# Recognition of a loop-rich site on AnfO by a helical minibinder

A site built largely from loops poses a mixed chemical problem. Nonpolar side chains lie beside charges and exposed backbone, and a binder must cover the former without leaving the latter stripped of both water and partners. The target here, the Fe-only nitrogenase accessory protein AnfO from Clostridium, presents such a surface to a 75-residue minibinder. All structures are predicted, and every verdict on binding is computed from their interfaces rather than measured.

Target sequence: MNKEIAVLENYNGEIASFSEPGLVKVYTKQDKEWKIKDEIIFSIYKITDVNLIRERIIKMVESLGQCKIFVGRKIGGIPYSILERFEVNSWEITGRPDEFLDHVMEKEEDEERKLLESSPKSQDKYVCEPVKIGQEGRYFLDLVKVQQQNPNITTKQILVPFFKNQTFSELVISCSHVPKWFENGLDNFNLKADAQIEEKGRFKVTVKYKIC

Starting binder: GEEPIRADQIDALYELIASYFRARGQPGEAERYLRQIADYLSEFTVEQLAELLLYSDDEEMQQVYQRALDEAINN

Folding the sequences together gives this model.
Amino acid sequence: MNKEIAVLENYNGEIASFSEPGLVKVYTKQDKEWKIKDEIIFSIYKITDVNLIRERIIKMVESLGQCKIFVGRKIGGIPYSILERFEVNSWEITGRPDEFLDHVMEKEEDEERKLLESSPKSQDKYVCEPVKIGQEGRYFLDLVKVQQQNPNITTKQILVPFFKNQTFSELVISCSHVPKWFENGLDNFNLKADAQIEEKGRFKVTVKYKIC
Amino acid sequence: GEEPIRADQIDALYELIASYFRARGQPGEAERYLRQIADYLSEFTVEQLAELLLYSDDEEMQQVYQRALDEAINN
Repeated sequence: MNKEIAVLENYNGEIASFSEPGLVKVYTKQDKEWKIKDEIIFSIYKITDVNLIRERIIKMVESLGQCKIFVGRKIGGIPYSILERFEVNSWEITGRPDEFLDHVMEKEEDEERKLLESSPKSQDKYVCEPVKIGQEGRYFLDLVKVQQQNPNITTKQILVPFFKNQTFSELVISCSHVPKWFENGLDNFNLKADAQIEEKGRFKVTVKYKIC
Repeated sequence: GEEPIRADQIDALYELIASYFRARGQPGEAERYLRQIADYLSEFTVEQLAELLLYSDDEEMQQVYQRALDEAINN
């Protein structure tokens, strides 16, 4: 049980992007209060060499130790790829740390609980996976309905096993928001996604293999 | 008016074009489109190019952004 959250902050105490000056603060919850456990000197502000950028981000992530939760205002591309490689869960949030630390920890604890509940005890394994529609390797997933029926299950828990174990021509996902990890995580499976607004509050995401 | 262009938009364009021409056995045509992308990038500021580089998840496009960024710094 890890109760630490790393937050990339600017010098005004607000959550920062990688493109601005700042540092990383590691928060830990002790006696129901959040306290700063560590401050990691880190900046890639005005660095224009991709190799140096990668090196500095890697060193910062290695300094997180047992902390597997990282929060920034904008995470993607190179930062996201490195965080994923170190199995650090990332969050994009705008605001100040005291506004969200409890929320982030609650959601991460809920996700950990879902992982434990989805192990061999699960009796309804097929309710949460994409459904074959028609012929020709086409699949459909109503993510809104699945998460309503299984509020503790994450999009990764549903989709990563499918991507690993099933070849398909097309997967259509109906969702309330596009899974954030799709931006950089689909490349690991040679997949791409196209999102379209279908109606108010609902997206249609089409997933296919990349054309090589 | 300026709308920020994101790395994933440019990366996706490159992947589409490169995949198309590689599948047809014409990698030289893919290189021509990479040059067109690079020419387009010459209109970007150092700050914009640094943002594109940082948030790109395609290693080939990272090199393109790096080259464009180096050129912008030297001008």

On binder helix 3, E51 hydrogen-bonds to target S19 and forms a salt bridge with target K74, while L53, L54 and Y55 supply packing. On helix 4, Q62 and Q66 make hydrogen bonds, and L69 and I73 rest against target T48. Each variant is compared with its parent, the best design so far.

## Y55L

If you make Y55L in this binder, predicted binding goes down. The parent's tyrosine lies against the target loop of K74, I75 and G76, whereas the leucine variant cannot be placed reliably. A flat ring probably covers this glycine-containing stretch better than a branched chain. Y55 stays.

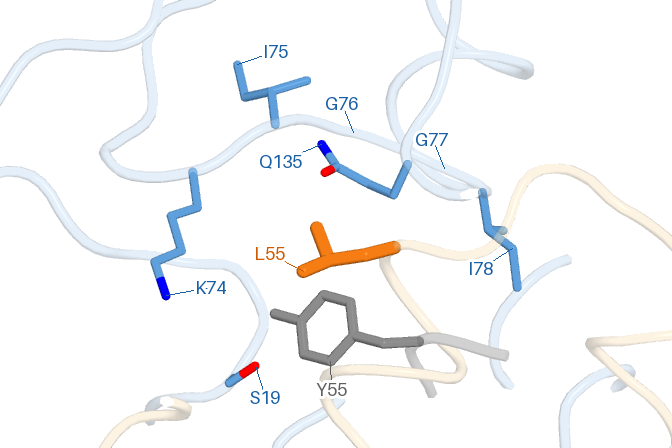
Y55L beside target K74, I75 and G76, with the old side chain gray, the new one orange and target residues blue. Each close-up shows one of several predicted models, with close polar atoms joined by dashes; only those that persist from model to model count as bonds in the text.

## L54A/S56E/L69P

Swap in L54A/S56E/L69P and the design ends up a far weaker binder in prediction, with no dependable pose. In the parent, L54 nestles against target F18, I44 and P79, loop residue S56 grazes target G77 and I78, and L69 meets target T48. Alanine removes nonpolar bulk, glutamate adds charge and proline may disrupt helix 4. Their effects cannot be separated, and none is kept.

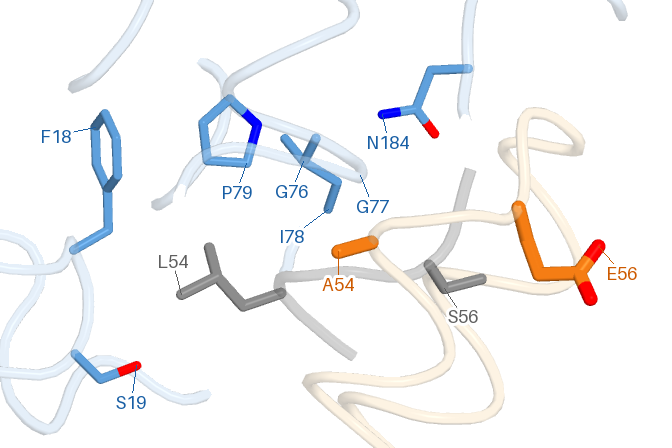
L54A and S56E, laid onto the parent's pose, near target F18, G77, I78 and P79.

## A50L/D58N

Predicted binding under A50L/D58N is improved. A50, on helix 3, has no consistent target contact, but leucine just reaches target K46, I47, T48 and I53. Binder loop position 58 makes no steady contact before or after losing its charge. Added nonpolar coverage is a plausible cause, though neither mutation is tested alone. Both pass into the new parent.

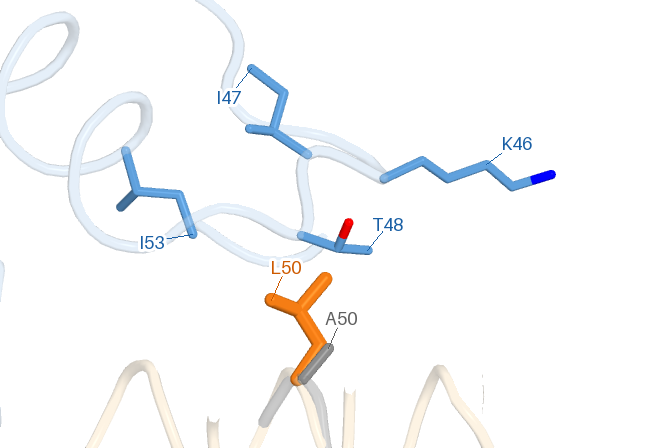
A50L with target K46, I47, T48 and I53.

## L54I

Following L54I, the complex is predicted to be more stable. In this parent, leucine contacts target F18 and I44; isoleucine contacts I44 and P79 and preserves the main-chain hydrogen bond to target I78. The two side chains are isomers, so the gain probably reflects shape, with branching nearer the backbone fitting this nonpolar patch better. I54 is carried forward.

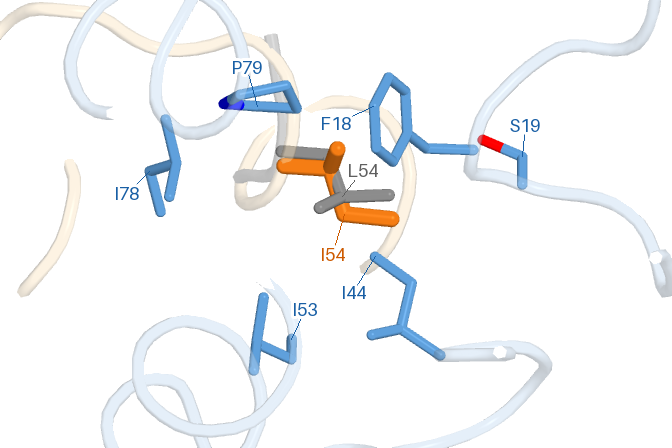
L54I among target F18, I44, I78 and P79.

## Y55N

Y55N appears strongly detrimental to modelled binding. The parent's tyrosine now hydrogen-bonds to the backbone of target F18 and K74 as well as covering K74 through G76. With asparagine, no trustworthy pose emerges. Its amide can form hydrogen bonds, but presumably lacks the ring's reach and surface. The parent stands.

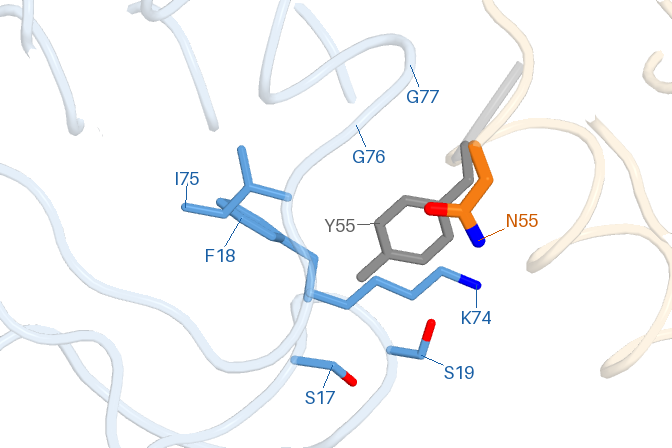
Y55N, laid onto the parent's pose, near target F18, K74, I75 and G76.

## Y55N/Q62E

If you make Y55N/Q62E, predicted binding falls steeply, and the binder's placement is uncertain. Besides losing the tyrosine, this variant alters Q62, which hydrogen-bonds to target R54 and leans on target I78. Glutamate could in principle pair with that arginine, but it brings no rescue. Since Y55N is already very damaging alone, the effect of Q62E remains unknown. Both are dropped.

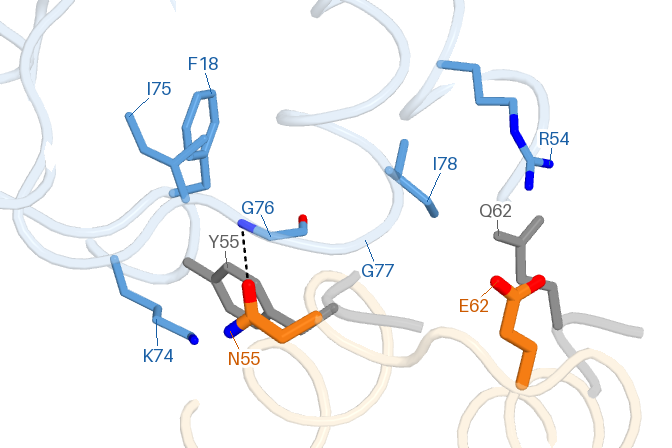
Y55N/Q62E with target F18, R54, K74 and I78.

## E51T/S56T/Q66F

Swap in E51T/S56T/Q66F and the expected result is a far weaker binder, without a well-defined pose. Threonine cannot reproduce the salt bridge from E51 to target K74, and a phenylalanine side chain cannot replace the hydrogen bonds from Q66 to the backbone of target T48 and V50. S56T alters only a glancing contact. Either polar loss could matter, and the parent is retained.

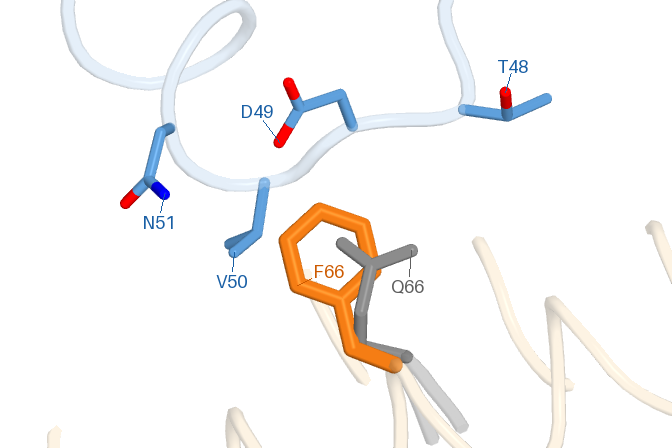
Q66F, laid onto the parent's pose, beside target T48, D49, V50 and N51.

## Y55N/D57N

Computed binding under Y55N/D57N is severely impaired. N55 only brushes target K74, G76 and G77, and the tyrosine's hydrogen bonds are gone. In the adjoining binder loop, N57 sits more firmly against target G77 than aspartate does, but this apparently cannot offset the missing ring. The pair is discarded.

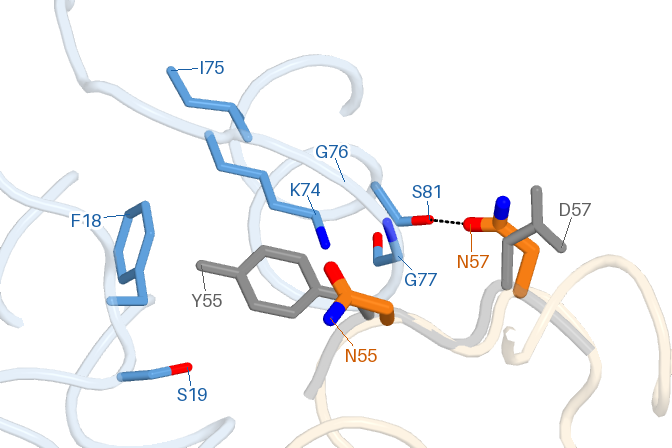
Y55N/D57N near target K74, I75, G76 and G77.

## L53Y

Following L53Y, the modelled complex is far less stable. The tyrosine, on helix 3, keeps leucine's contact with target V50, reaches target I78 and hydrogen-bonds to target R54. However, the pose shifts, and binder Q66 loses its hydrogen bonds to the backbone of target T48 and V50. The larger ring seems to gain local contacts at the expense of more valuable ones elsewhere. L53 stays.

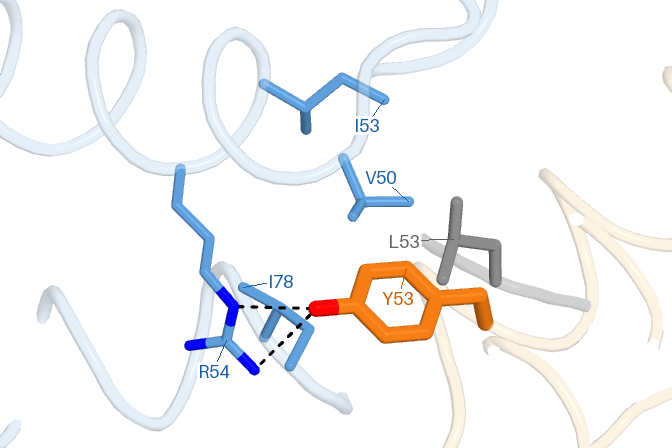
L53Y with target V50, I53, R54 and I78.

## I54K

I54K appears highly detrimental to predicted binding. Isoleucine fits against target I44 and P79, while the lysine variant finds no convincing placement. Burying a charge in these nonpolar surroundings probably costs too much lost hydration. I54 is retained.

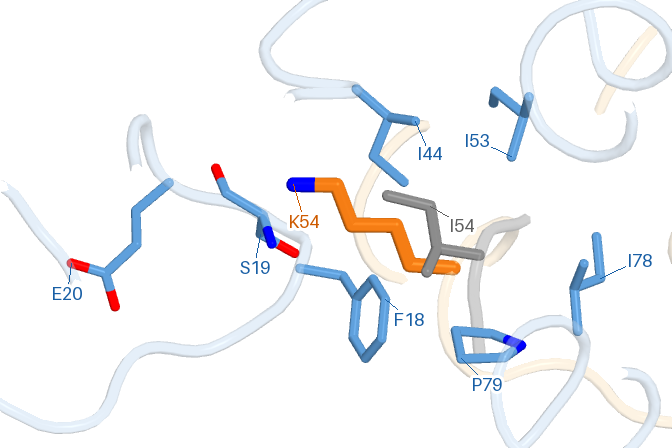
I54K, laid onto the parent's pose, among target F18, I44, I78 and P79.

## Q66T

If you make Q66T, computed binding drops sharply. Glutamine reaches from helix 4 to hydrogen-bond with the backbone of target T48 and V50, but threonine only skims those residues. Binder L50 also loses its packing against target T48. Polarity alone seems insufficient without the length to span the gap, and Q66 stays.

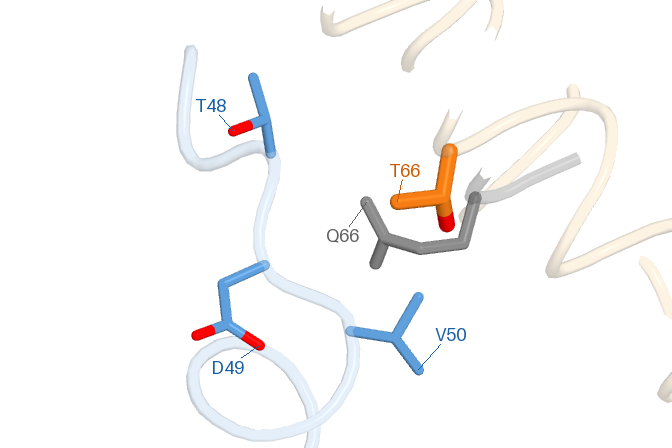
Q66T beside target T48, D49 and V50.

## I54E/Y55H/D57A

Swap in I54E/Y55H/D57A and the design is predicted to bind far more weakly, with its pose unresolved. Glutamate brings charge to the position facing target I44 and P79, histidine offers a smaller ring without tyrosine's hydroxyl, and alanine trims a residue that lightly meets target G77. The result echoes the single-mutation losses at binder positions 54 and 55, but blame cannot be apportioned. The parent is unchanged.

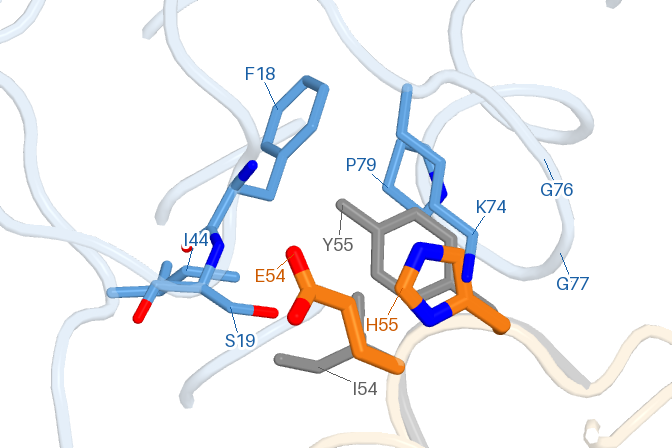
I54E and Y55H, laid onto the parent's pose, near target F18, I44, K74 and P79.

## I10R/D57N/I73L

Predicted binding under I10R/D57N/I73L is improved. The pose shifts, and N57 hydrogen-bonds to the backbone of target G77, which D57 only grazes. Unlike a carboxylate, the amide can donate a hydrogen bond, which may suit this exposed main chain. L73 rests on target T48 just as isoleucine does. On helix 1, R10 replaces a residue with no steady contact and puts positive charge near target K74, which offers no obvious benefit. No single mutation can be credited, and all three enter the parent.

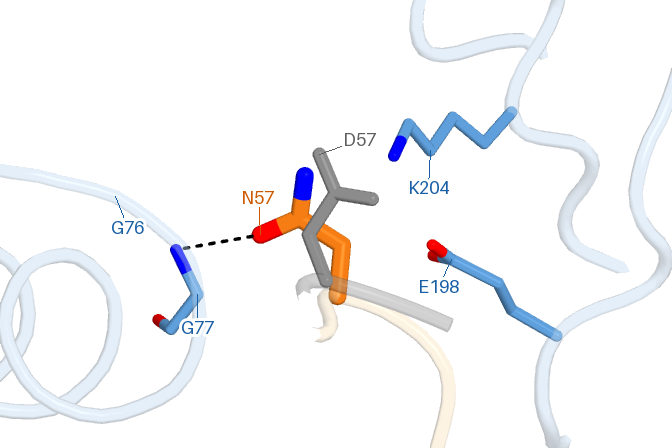
D57N near target G76 and G77, with the old binder laid onto the new pose.

## A18N/I54Y

Following A18N/I54Y, the complex is expected to be less stable. Y54 contacts target F18, S19, I44 and I53, keeps the main-chain bond to target I78, and adds hydrogen bonds to the backbone of target I44, K46 and I47. Binder L50 gains contact with target K46, and N18, on helix 1, newly brushes target T167. Against this, position 54 gives up target P79 and binder Y55 loses target I75. Crowding is possible, but the contacts do not clearly explain the decline. Neither mutation is kept.

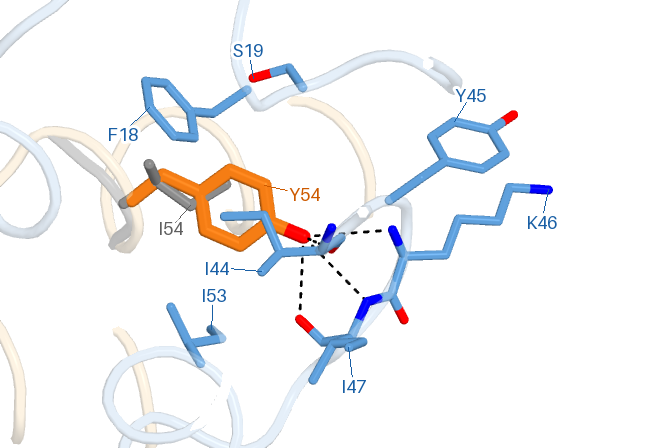
I54Y among target F18, I44, K46 and I47, with the old binder laid onto the new pose.

## V64F/L69E

V64F/L69E appears very detrimental to computed binding, leaving no reliable pose. Both positions lie on helix 4, where V64 has no steady target contact and L69 lies against target T48. Glutamate may spoil that packing, or phenylalanine may disturb the binder's own fold. The parent stands.

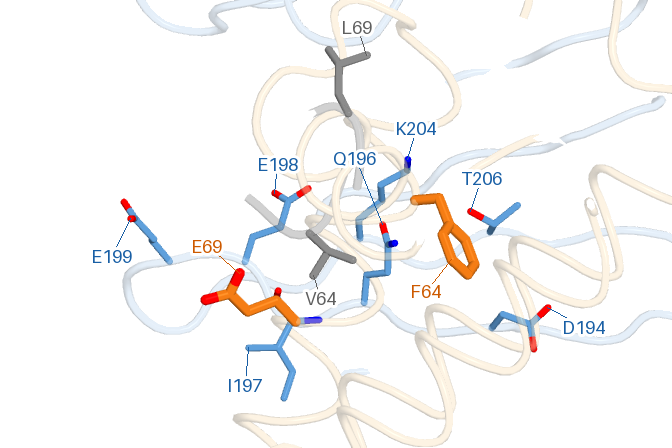
V64F/L69E, laid onto the parent's pose, with target D194, Q196, I197 and E198.

## The resulting design

The best design carries I10R/A50L/L54I/D57N/D58N/I73L and is predicted to bind far better than the starting binder.

Final sequence: GEEPIRADQRDALYELIASYFRARGQPGEAERYLRQIADYLSEFTVEQLLELLIYSNNEEMQQVYQRALDEALNN

Its confidently modelled interface includes a further salt bridge, from binder E3 to target K74. It also extends to a target strand: binder F21 lies against Q196, binder R22 pairs with D194, and binder N58 hydrogen-bonds to the backbone of I197.

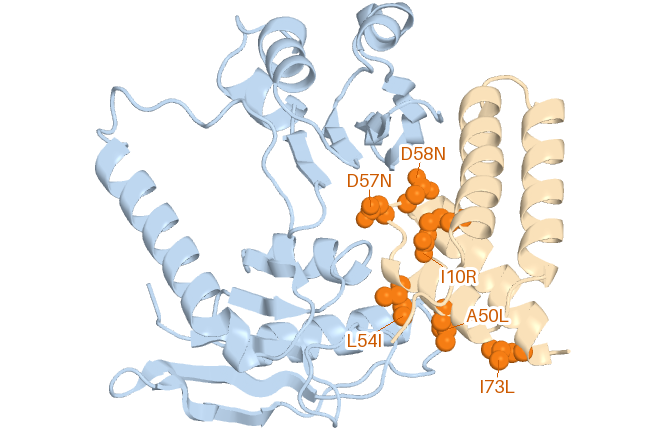
The final complex, with the target pale blue, the binder pale orange and side chains that differ from the start as orange spheres.

## What AnfO asks of a binder

The predictions favor an interface carried by binder positions 54, 55 and 66. Position 54 suits a branched aliphatic residue, with isoleucine the best tried, against target I44 and P79. Position 55 suits tyrosine, which both covers the target's K74 loop and bonds to its backbone. Position 66 suits glutamine, long enough to reach the backbone of target T48 and V50.

Leucine is preferred to tyrosine at binder position 53. With less certainty, because they change only in combination, the predictions also favor leucines at 50, 69 and 73 around target T48, glutamate at 51 and asparagine at 57.

They disfavor charge at 54, smaller replacements at 55, a short side chain at 66, and added bulk that gains contacts while displacing the existing hydrogen bonds to the target's backbone.